Mutating an antibody Fv against a Naumannella halotolerans OB-fold protein

The target was an OB-fold nucleic acid binding protein from Naumannella halotolerans, possibly a single domain of it.

Target sequence: MVTGVITRLAEKRTDHDEPWAIMEITDETGAIDVLVFPLAHARTQWNGLASGARVQVFGNVSDRPDAVPEIAAKAVSSRLPEESEGRKDA

Starting Fv: VH: QVQLQQSGAELMNPGASVKISCKSTGYRVSSYLTEWVKQRPGHGLEWMGEIFAKAGIPNHNEKFKGKAIFTADASSNTAYMELSSLTSEDSAVYYCARRKTLSSWQLGYWGQGTLVTVSA VL: DVLMTQTPLSLPVSLGDQASISCRSSQTLLYSNGFISLEWYLQKPGQSPKLLIYKVSERESGVPDRVSGSGSGTDFTLKISRVEAEDLGVYYCFQHAQGTYTFGGGTKLEIK

Predicted starting complex, target first:
Amino acid sequence: MVTGVITRLAEKRTDHDEPWAIMEITDETGAIDVLVFPLAHARTQWNGLASGARVQVFGNVSDRPDAVPEIAAKAVSSRLPEESEGRKDA
Amino acid sequence: QVQLQQSGAELMNPGASVKISCKSTGYRVSSYLTEWVKQRPGHGLEWMGEIFAKAGIPNHNEKFKGKAIFTADASSNTAYMELSSLTSEDSAVYYCARRKTLSSWQLGYWGQGTLVTVSA
Amino acid sequence: DVLMTQTPLSLPVSLGDQASISCRSSQTLLYSNGFISLEWYLQKPGQSPKLLIYKVSERESGVPDRVSGSGSGTDFTLKISRVEAEDLGVYYCFQHAQGTYTFGGGTKLEIK
Repeated sequence: MVTGVITRLAEKRTDHDEPWAIMEITDETGAIDVLVFPLAHARTQWNGLASGARVQVFGNVSDRPDAVPEIAAKAVSSRLPEESEGRKDA
Repeated sequence: QVQLQQSGAELMNPGASVKISCKSTGYRVSSYLTEWVKQRPGHGLEWMGEIFAKAGIPNHNEKFKGKAIFTADASSNTAYMELSSLTSEDSAVYYCARRKTLSSWQLGYWGQGTLVTVSA
Repeated sequence: DVLMTQTPLSLPVSLGDQASISCRSSQTLLYSNGFISLEWYLQKPGQSPKLLIYKVSERESGVPDRVSGSGSGTDFTLKISRVEAEDLGVYYCFQHAQGTYTFGGGTKLEIK
């Protein structure tokens, strides 16, 4: 699982008109490319997922020697900062 | 250091097929999308489609579905476009291109172009 | 489909002139996520296209200050404040949104 802020979002379609996406998310340590293939895209609630939104991503991570790491997403969700969640519970 | 080297010019008969290659240097073809662009004399640039080689996902401009097939070969680090049922309308320079990053929009790297001439 | 209309098709100038090239889209290029997907490319004779401007107004590295982009919604402009010989060629606007990518028809910047 990785968390970060969306800094790029490229909306894509397959030749069968199935939506998918490529995102860049960024945190204090760096950036990662996120592949949201059609199945994961269809399961994602995209409302509010734009540049500046905080997200968490579950999936398989791969290193690339000539680019930032990538993750093939199984799930993408919006996330409030952890301190915000803890404050609400307290 | 990033370079896209395309195959040479082709003179073709109507009805034939042609396969244009785009060899990548300085990056893995599987790590990025490869874009294809057509330029007819007097008609400017026209986006034909793209392929994400890692996932085998093509996306065509609807105009070129059935005309163009996009493939890639990771072992040779080369992307391909095959054009079928050639007519004089297919006489053009064809470019391959790559985005600056996987998630970006900018076509930052271009091949040198491949001239295809289809006899009348 | 998003249609991109460039004017003029040909723009003859003298060196040192100001040049202005217009690009109009058939739909707004402003998306709910705040991104505007409009770029400008220059193709010099015998060369591949080269990126000049992205996000409407952001200059690519190595592009001189005399080249600028502006606009919003459906109307976009590329300006060159003092044309030099290296600026000659064909300029294309380009949009990349919603699974479609469209070039404008091109504007040839050439000497009178």

The site was a face of strands and adjoining loops, with residues numbered sequentially along each chain. VH CDR-H2 covered target W20, L35 and F37, CDR-H3 lay across target R8, A10 and I22, and VL CDR-L1 reached target A50 and S51. All structures and outcomes here are a structural model's predictions, and none was measured. Each mutant was made from, and compared with, the best design so far, called the template.

Mutant 1. S to E at VH position 103 and F to W at VL position 35 made predicted binding much weaker. VH S103 had nestled against target R8, I22 and M23, and VL F35 against target S51. The mutant could not be placed reliably on the target. Both side chains grew, so crowding was one possible cause.

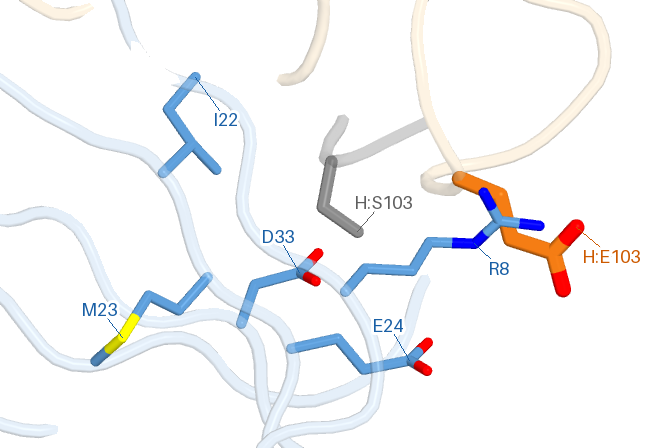
VH S to E at position 103, overlaid on the earlier pose near target R8, I22 and M23, with the old side chain gray, the new one orange and target residues blue. Only one of the repeated predictions is pictured each time, with dashes for its possible hydrogen bonds; some don't hold up in repeat predictions, and the text doesn't count them.

Mutant 2. With Y to K at VH position 27, L to H at VH position 102 and G to H at VL position 99, predicted binding was weaker. The Fv shifted. VH L102 had rested on target I22 and D33, whereas H102 met target I32 and V68 and hydrogen-bonded to the A31 backbone. VH K27 reached target V68, and VL H99 reached target R13. These gains apparently did not repay losing the VH K54 salt bridge to target E70 and the VH S31 hydrogen bond to target R64.

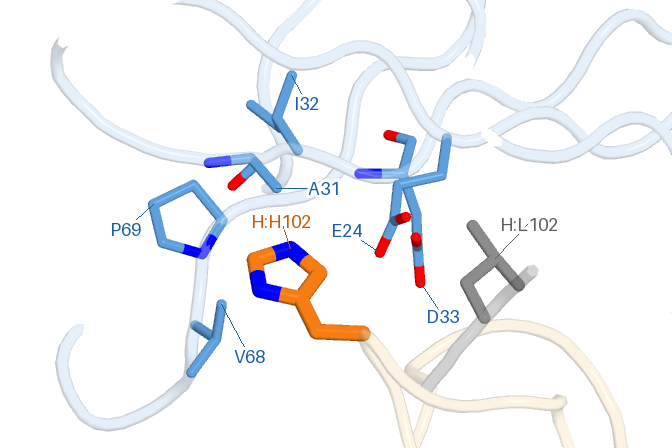
VH L to H at position 102 near target A31, I32 and V68, with the old binder overlaid on the new pose.

Mutant 3. R to K at VH position 28 and K to N at VL position 55 left predicted binding about the same. The backbone hydrogen bond between VH R28 and target D66 gave way to a glancing contact with P65, which suggested that the bond was dispensable. VL position 55 had no lasting contact in either form. The template was kept.

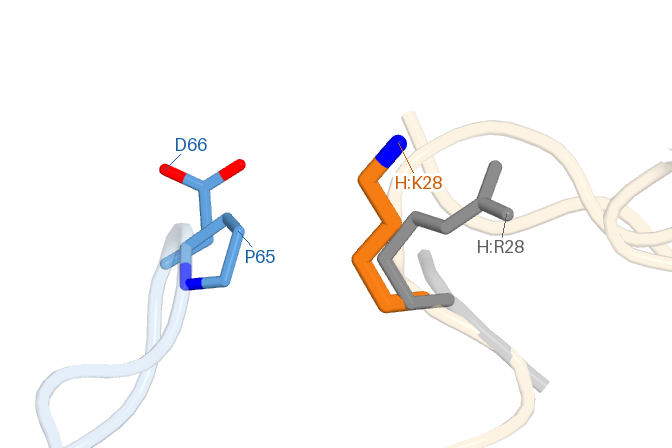
VH R to K at position 28, beside target P65 and D66.

Mutant 4. L to D at VH position 102 and W to D at VH position 105 weakened predicted binding greatly. The original side chains had covered target I22, D33 and A10, and the mutant had no dependable pose. Replacing hydrophobic surface with carboxylates, one near target D33, may have cost packing and added repulsion.

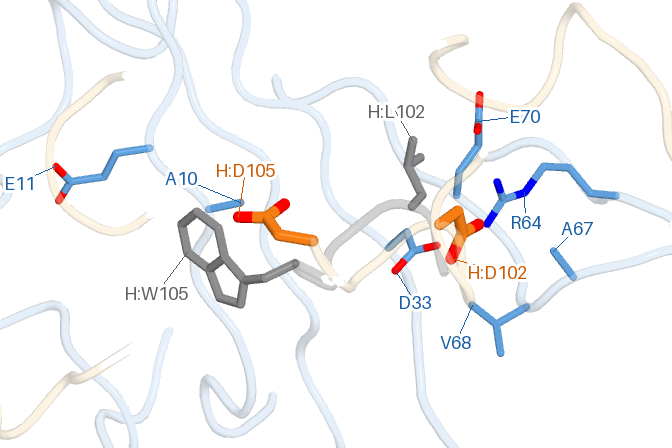
VH L to D at position 102 and W to D at position 105, overlaid on the earlier pose near target A10, E11 and D33.

Mutant 5. Y to V at VH position 27, L to M at VH position 102 and F to I at VL position 35 gave weaker predicted binding. VH M102 kept the leucine's contacts and added target L35, while VH V27, like the tyrosine, only grazed target D66. VL I35 drew back from target S51, and VH S31 lost its hydrogen bond to target R64. Those losses may have outweighed the methionine's longer reach.

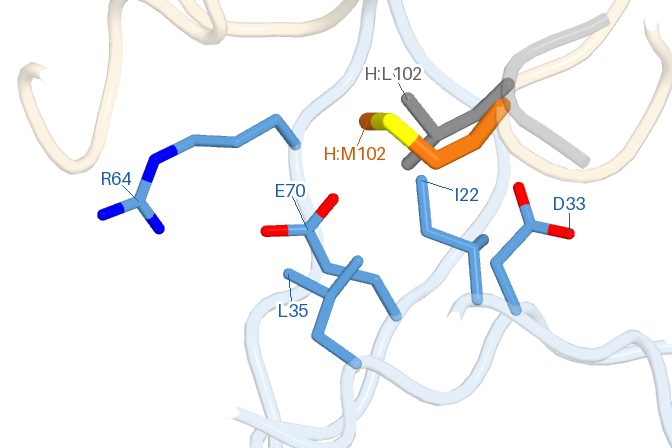
VH L to M at position 102, near target I22, D33 and L35.

Mutant 6. After L to I at VH position 33, F to Y at VH position 52 and N to E at VL position 33, predicted binding was far weaker. VH Y52 hydrogen-bonded to target E70 and kept L35, but lost the phenylalanine's contacts with W20 and F37. VH I33 settled against target K12, and VL position 33 moved from target A50 to S51. VH S31 and S104 lost target R64 and R8, respectively. Trading aromatic packing for an exposed polar bond was plausibly part of the cost.

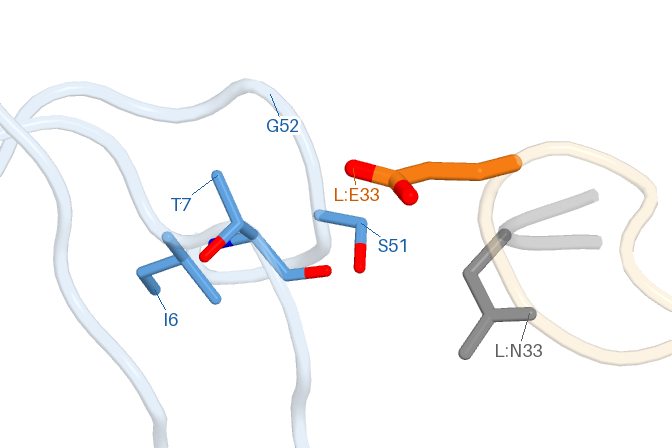
VL N to E at position 33 near target T7 and S51, with the old binder overlaid on the new pose.

Mutant 7. Three VH mutations, Y to Q at position 27, A to T at position 55 and S to G at position 103, sharply weakened predicted binding. No trustworthy pose emerged. VH Y27 had been peripheral, but A55 had touched target F37, and S103 had sat against target R8, I22 and M23. A branched threonine might have crowded the first spot, or glycine loosened CDR-H3 at the second.

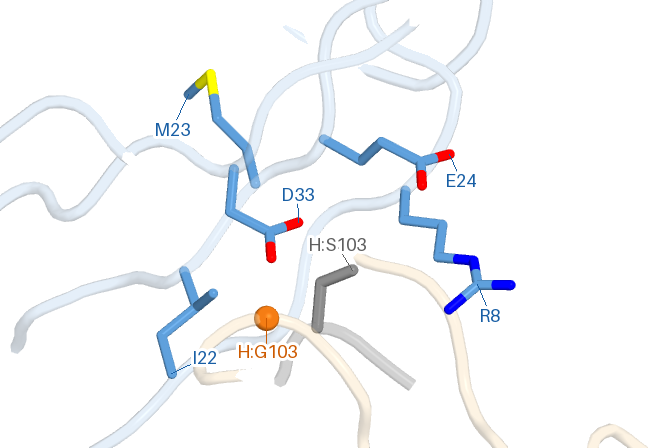
VH S to G at position 103, near target R8, I22 and M23.

Mutant 8. S to E at VH position 31, W to Y at VH position 105 and Y to W at VL position 101 led to much weaker predicted binding. The original residues had supplied, respectively, a backbone hydrogen bond to target R64, contact with A10 and a hydrogen bond to K12. Tryptophan lacks the hydroxyl that probably served K12, but the mutant's placement was too uncertain to single out a cause.

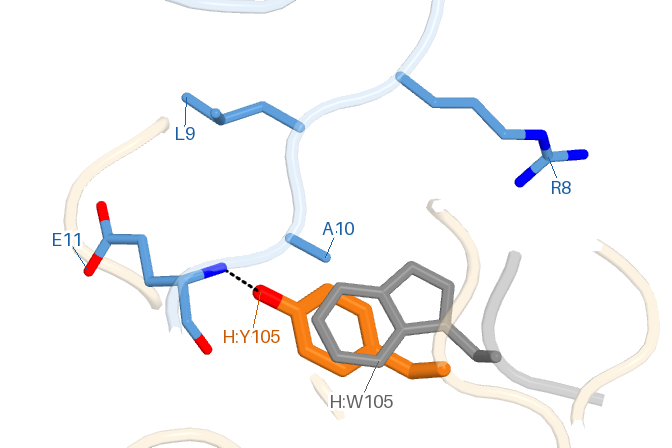
VH W to Y at position 105, near target L9, A10 and E11.

Mutant 9. With L to E at VH position 102 and G to N at VL position 99, predicted binding was again much weaker. The model did not settle on a pose. As in mutant 4, an acid replaced the leucine beside target I22 and D33, a likely mismatch. VL G99 had only brushed target E11, though losing a glycine could also have strained CDR-L3.

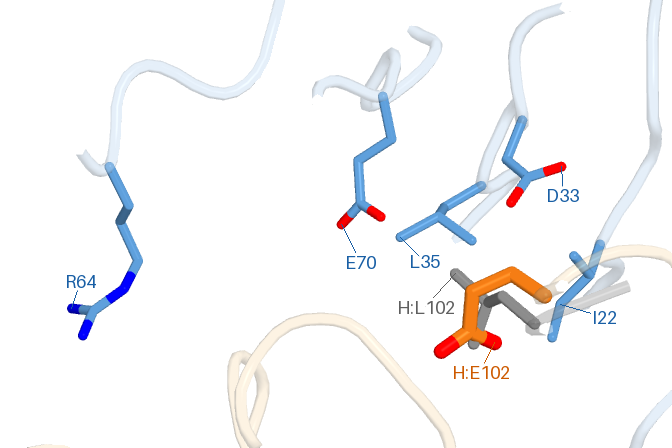
VH L to E at position 102, near target I22, D33 and L35.

Mutant 10. L to H at VH position 102 and S to D at VH position 104 produced far weaker predicted binding. VH S104 had lain against target R8, so an aspartate there might have formed a salt bridge, but no reliable complex was obtained. Histidine at VH position 102 had already accompanied a shifted pose in mutant 2 and may have been a poor partner for target I22.

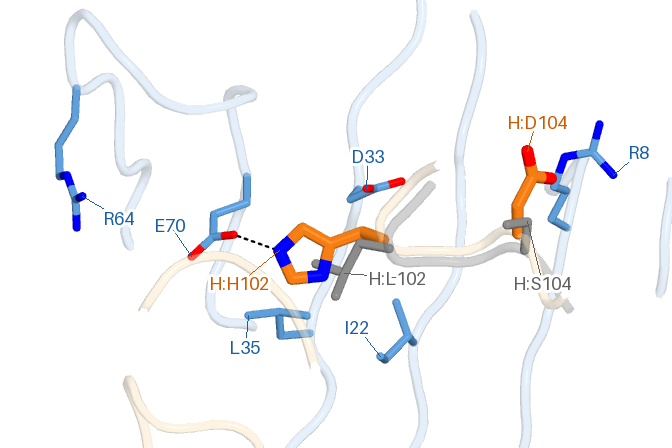
VH L to H at position 102 and S to D at position 104, near target R8, I22 and D33.

Mutant 11. W to L at VH position 105 and N to R at VL position 33 made predicted binding stronger. VH L105 retained contact with target A10. Where VL N33 had touched only target A50, R33 also lay along L9, W46 and L49 and formed a salt bridge with E11. It hydrogen-bonded to the backbone of target W46 and L49, and its own backbone paired with that of S51. VL F35 gained target T7 and R8, and VH N59 bonded to the target R13 backbone. Arginine's long stem and hydrogen-bonding tip seemed well suited here, although its effect was not isolated. Both mutations entered the template.

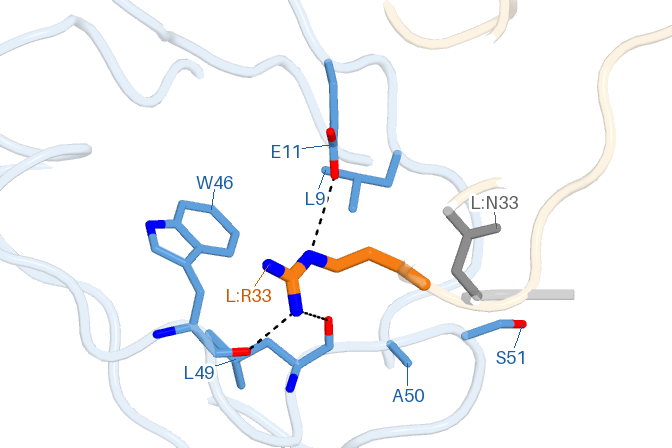
VL N to R at position 33, among target L9, E11, W46, L49, A50 and S51.

Mutant 12. Y to R at VH position 27, T to W at VH position 101 and R to F at VL position 33 made little difference to predicted binding. VL F33 gave up the arginine's polar bonds but spread over target I6, R8, L9, A50 and S51, while VL F35 lost target T7, R8 and L9. VH W101 leaned on target R8 instead of hydrogen-bonding to it, and VH R27 left target D66. New nonpolar contact may have offset the losses. The template stayed.

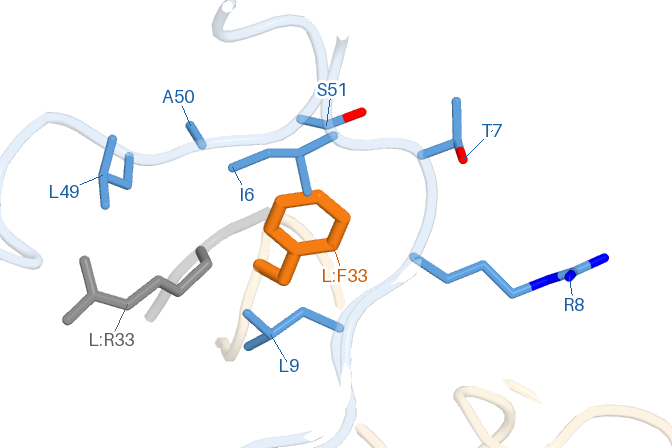
VL R to F at position 33, near target I6, R8, L9, A50 and S51.

Mutant 13. In VH, R to I at position 28, S to G at position 31 and I to W at position 57 weakened predicted binding. The first two removed hydrogen bonds to target D66 and R64. VH W57 added target W20 and P38 to the existing F37 contact, but VH A55 lost target F37 and VH S103 lost target I22. The larger ring may have displaced neighboring contacts.

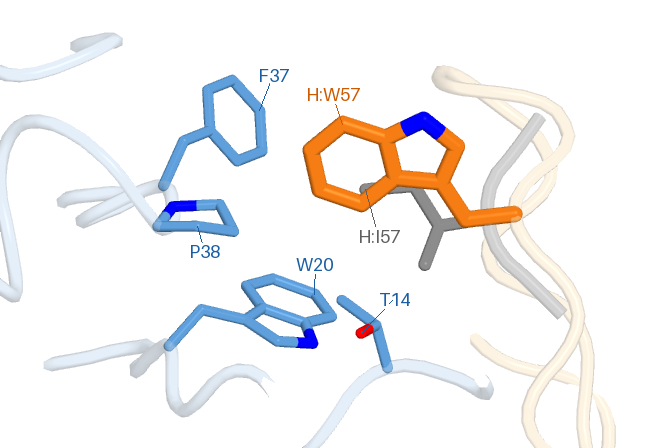
VH I to W at position 57, near target W20, F37 and P38.

Mutant 14. With T to N at position 101, L to H at position 105 and G to A at position 108, all in VH, predicted binding was stronger. VH N101 rested against target R8 without the threonine's hydrogen bond, and VH S104 now bonded to R8 instead. VH H105 stayed on target A10, and VH A108, like the glycine, made no steady contact. VL G99 gained a backbone pairing with target E11, while VH N59 lost its bond to target R13. CDR-H3 may have seated better, but no single mutation could be credited. All three joined the template.

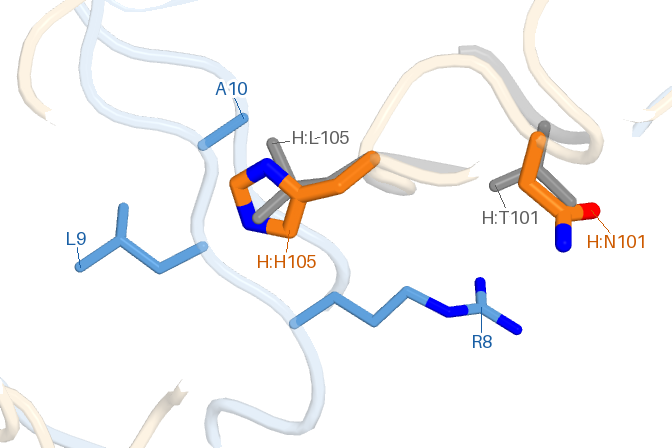
VH L to H at position 105 and T to N at position 101, near target R8, L9 and A10.

Mutant 15. R to T at position 28, F to W at position 52 and S to L at position 103, all in VH, left predicted binding far weaker. The pose became uncertain. VH R28 had been marginal, whereas F52 had fitted against target W20, L35 and F37, and S103 against target R8, I22 and M23. Either spot might have been too snug for a larger residue.

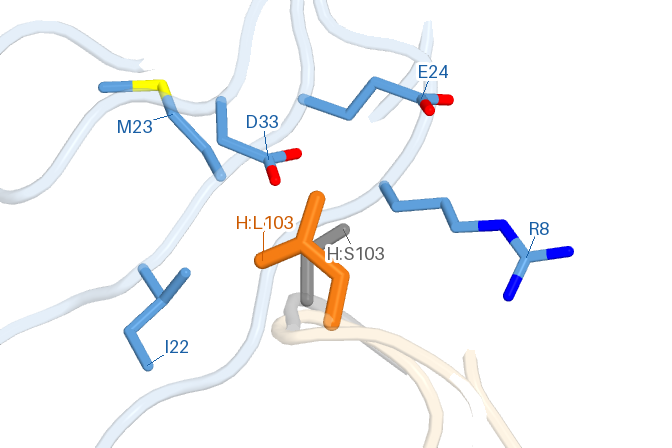
VH S to L at position 103, near target R8, I22 and M23.

Mutant 16. After R to K at VH position 28, S to A at VH position 31 and G to E at VL position 34, predicted binding was essentially unchanged. VH K28 and VL E34 lost faint contacts with target P65 and D66, and A50 and S51, respectively. Hydrogen bonds from VH position 31 to target R64, VH S104 to target R8 and VL R33 to target S51 disappeared, as did the VL F35 contact with target I6. The contacts did not explain why this cost so little. The template was retained.

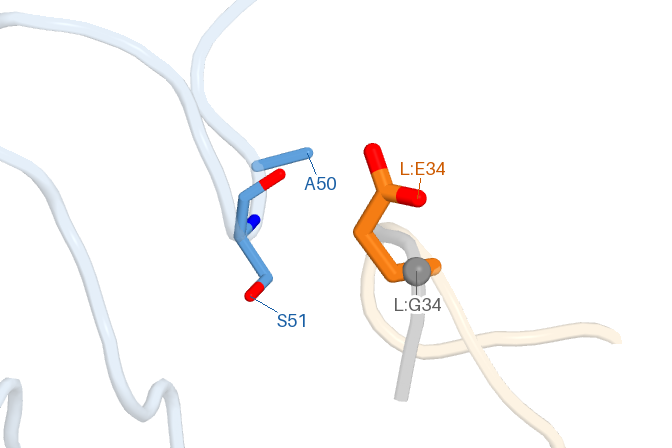
VL G to E at position 34, beside target A50 and S51.

Mutant 17. F to W at VH position 52, H to K at VL position 96 and Q to T at VL position 98 resulted in much weaker predicted binding. VH W52 still met target W20, L35 and F37, but VH K54 lost its packing against target E70. VL position 96 made no steady contact either way, and VL T98 lost the glutamine's light contact with target E11 and R13. The VL G99 backbone pairing with target E11 also broke. Extra bulk in CDR-H2 or a reshaped CDR-L3 may have contributed, though these small losses hardly explained so large a drop.

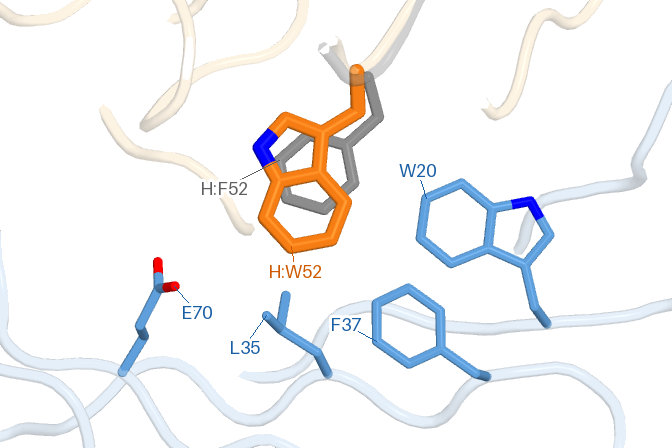
VH F to W at position 52, near target W20, L35, F37 and E70.

The best design was mutant 14, with far stronger predicted binding than the start and a confidently modelled interface. It carried T to N at position 101, W to H at position 105 and G to A at position 108 in VH, and N to R at position 33 in VL.

Final Fv: VH: QVQLQQSGAELMNPGASVKISCKSTGYRVSSYLTEWVKQRPGHGLEWMGEIFAKAGIPNHNEKFKGKAIFTADASSNTAYMELSSLTSEDSAVYYCARRKNLSSHQLAYWGQGTLVTVSA VL: DVLMTQTPLSLPVSLGDQASISCRSSQTLLYSRGFISLEWYLQKPGQSPKLLIYKVSERESGVPDRVSGSGSGTDFTLKISRVEAEDLGVYYCFQHAQGTYTFGGGTKLEIK

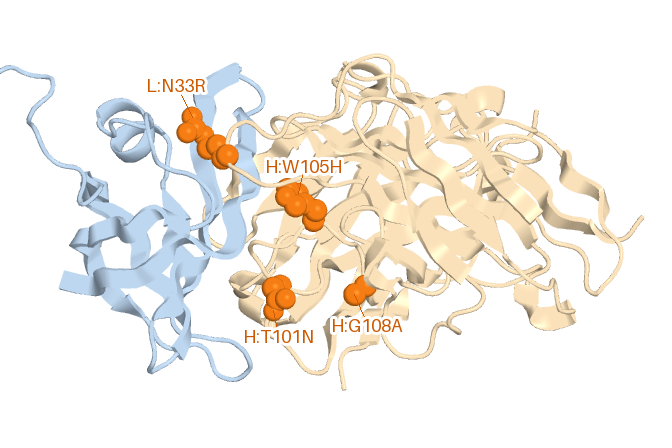
The whole final complex, with the target pale blue, the Fv pale orange and side chains that differ from the start as orange spheres.

For this target, the predictions favored a close-fitting hydrophobic core: phenylalanine at VH position 52 on target W20, L35 and F37, flanked by VH A55 and I57, with leucine at VH position 102 and serine at VH position 103 over target I22. Every mutant altering these positions had weaker predicted binding, though always alongside other mutations. Around that core, the best design kept salt bridges from VH E50 to target K12 and VH K54 to target E70, and hydrogen bonds from VH H60 and K65 to target D15.

The predictions also favored a large side chain at VL position 33 reaching target L9 and A50, best represented by arginine with its salt bridge to E11, though phenylalanine appeared tolerable. Beside it, VL F35 covered the target strand from I6 to L9. Leucine or histidine at VH position 105 suited target A10, and VH N101 and S104 suited target R8. VH position 28 tolerated lysine. The changes to avoid, on these predictions, were acids at VH positions 102 to 105, larger aromatics at VH position 52, and either added bulk or glycine at VH position 103.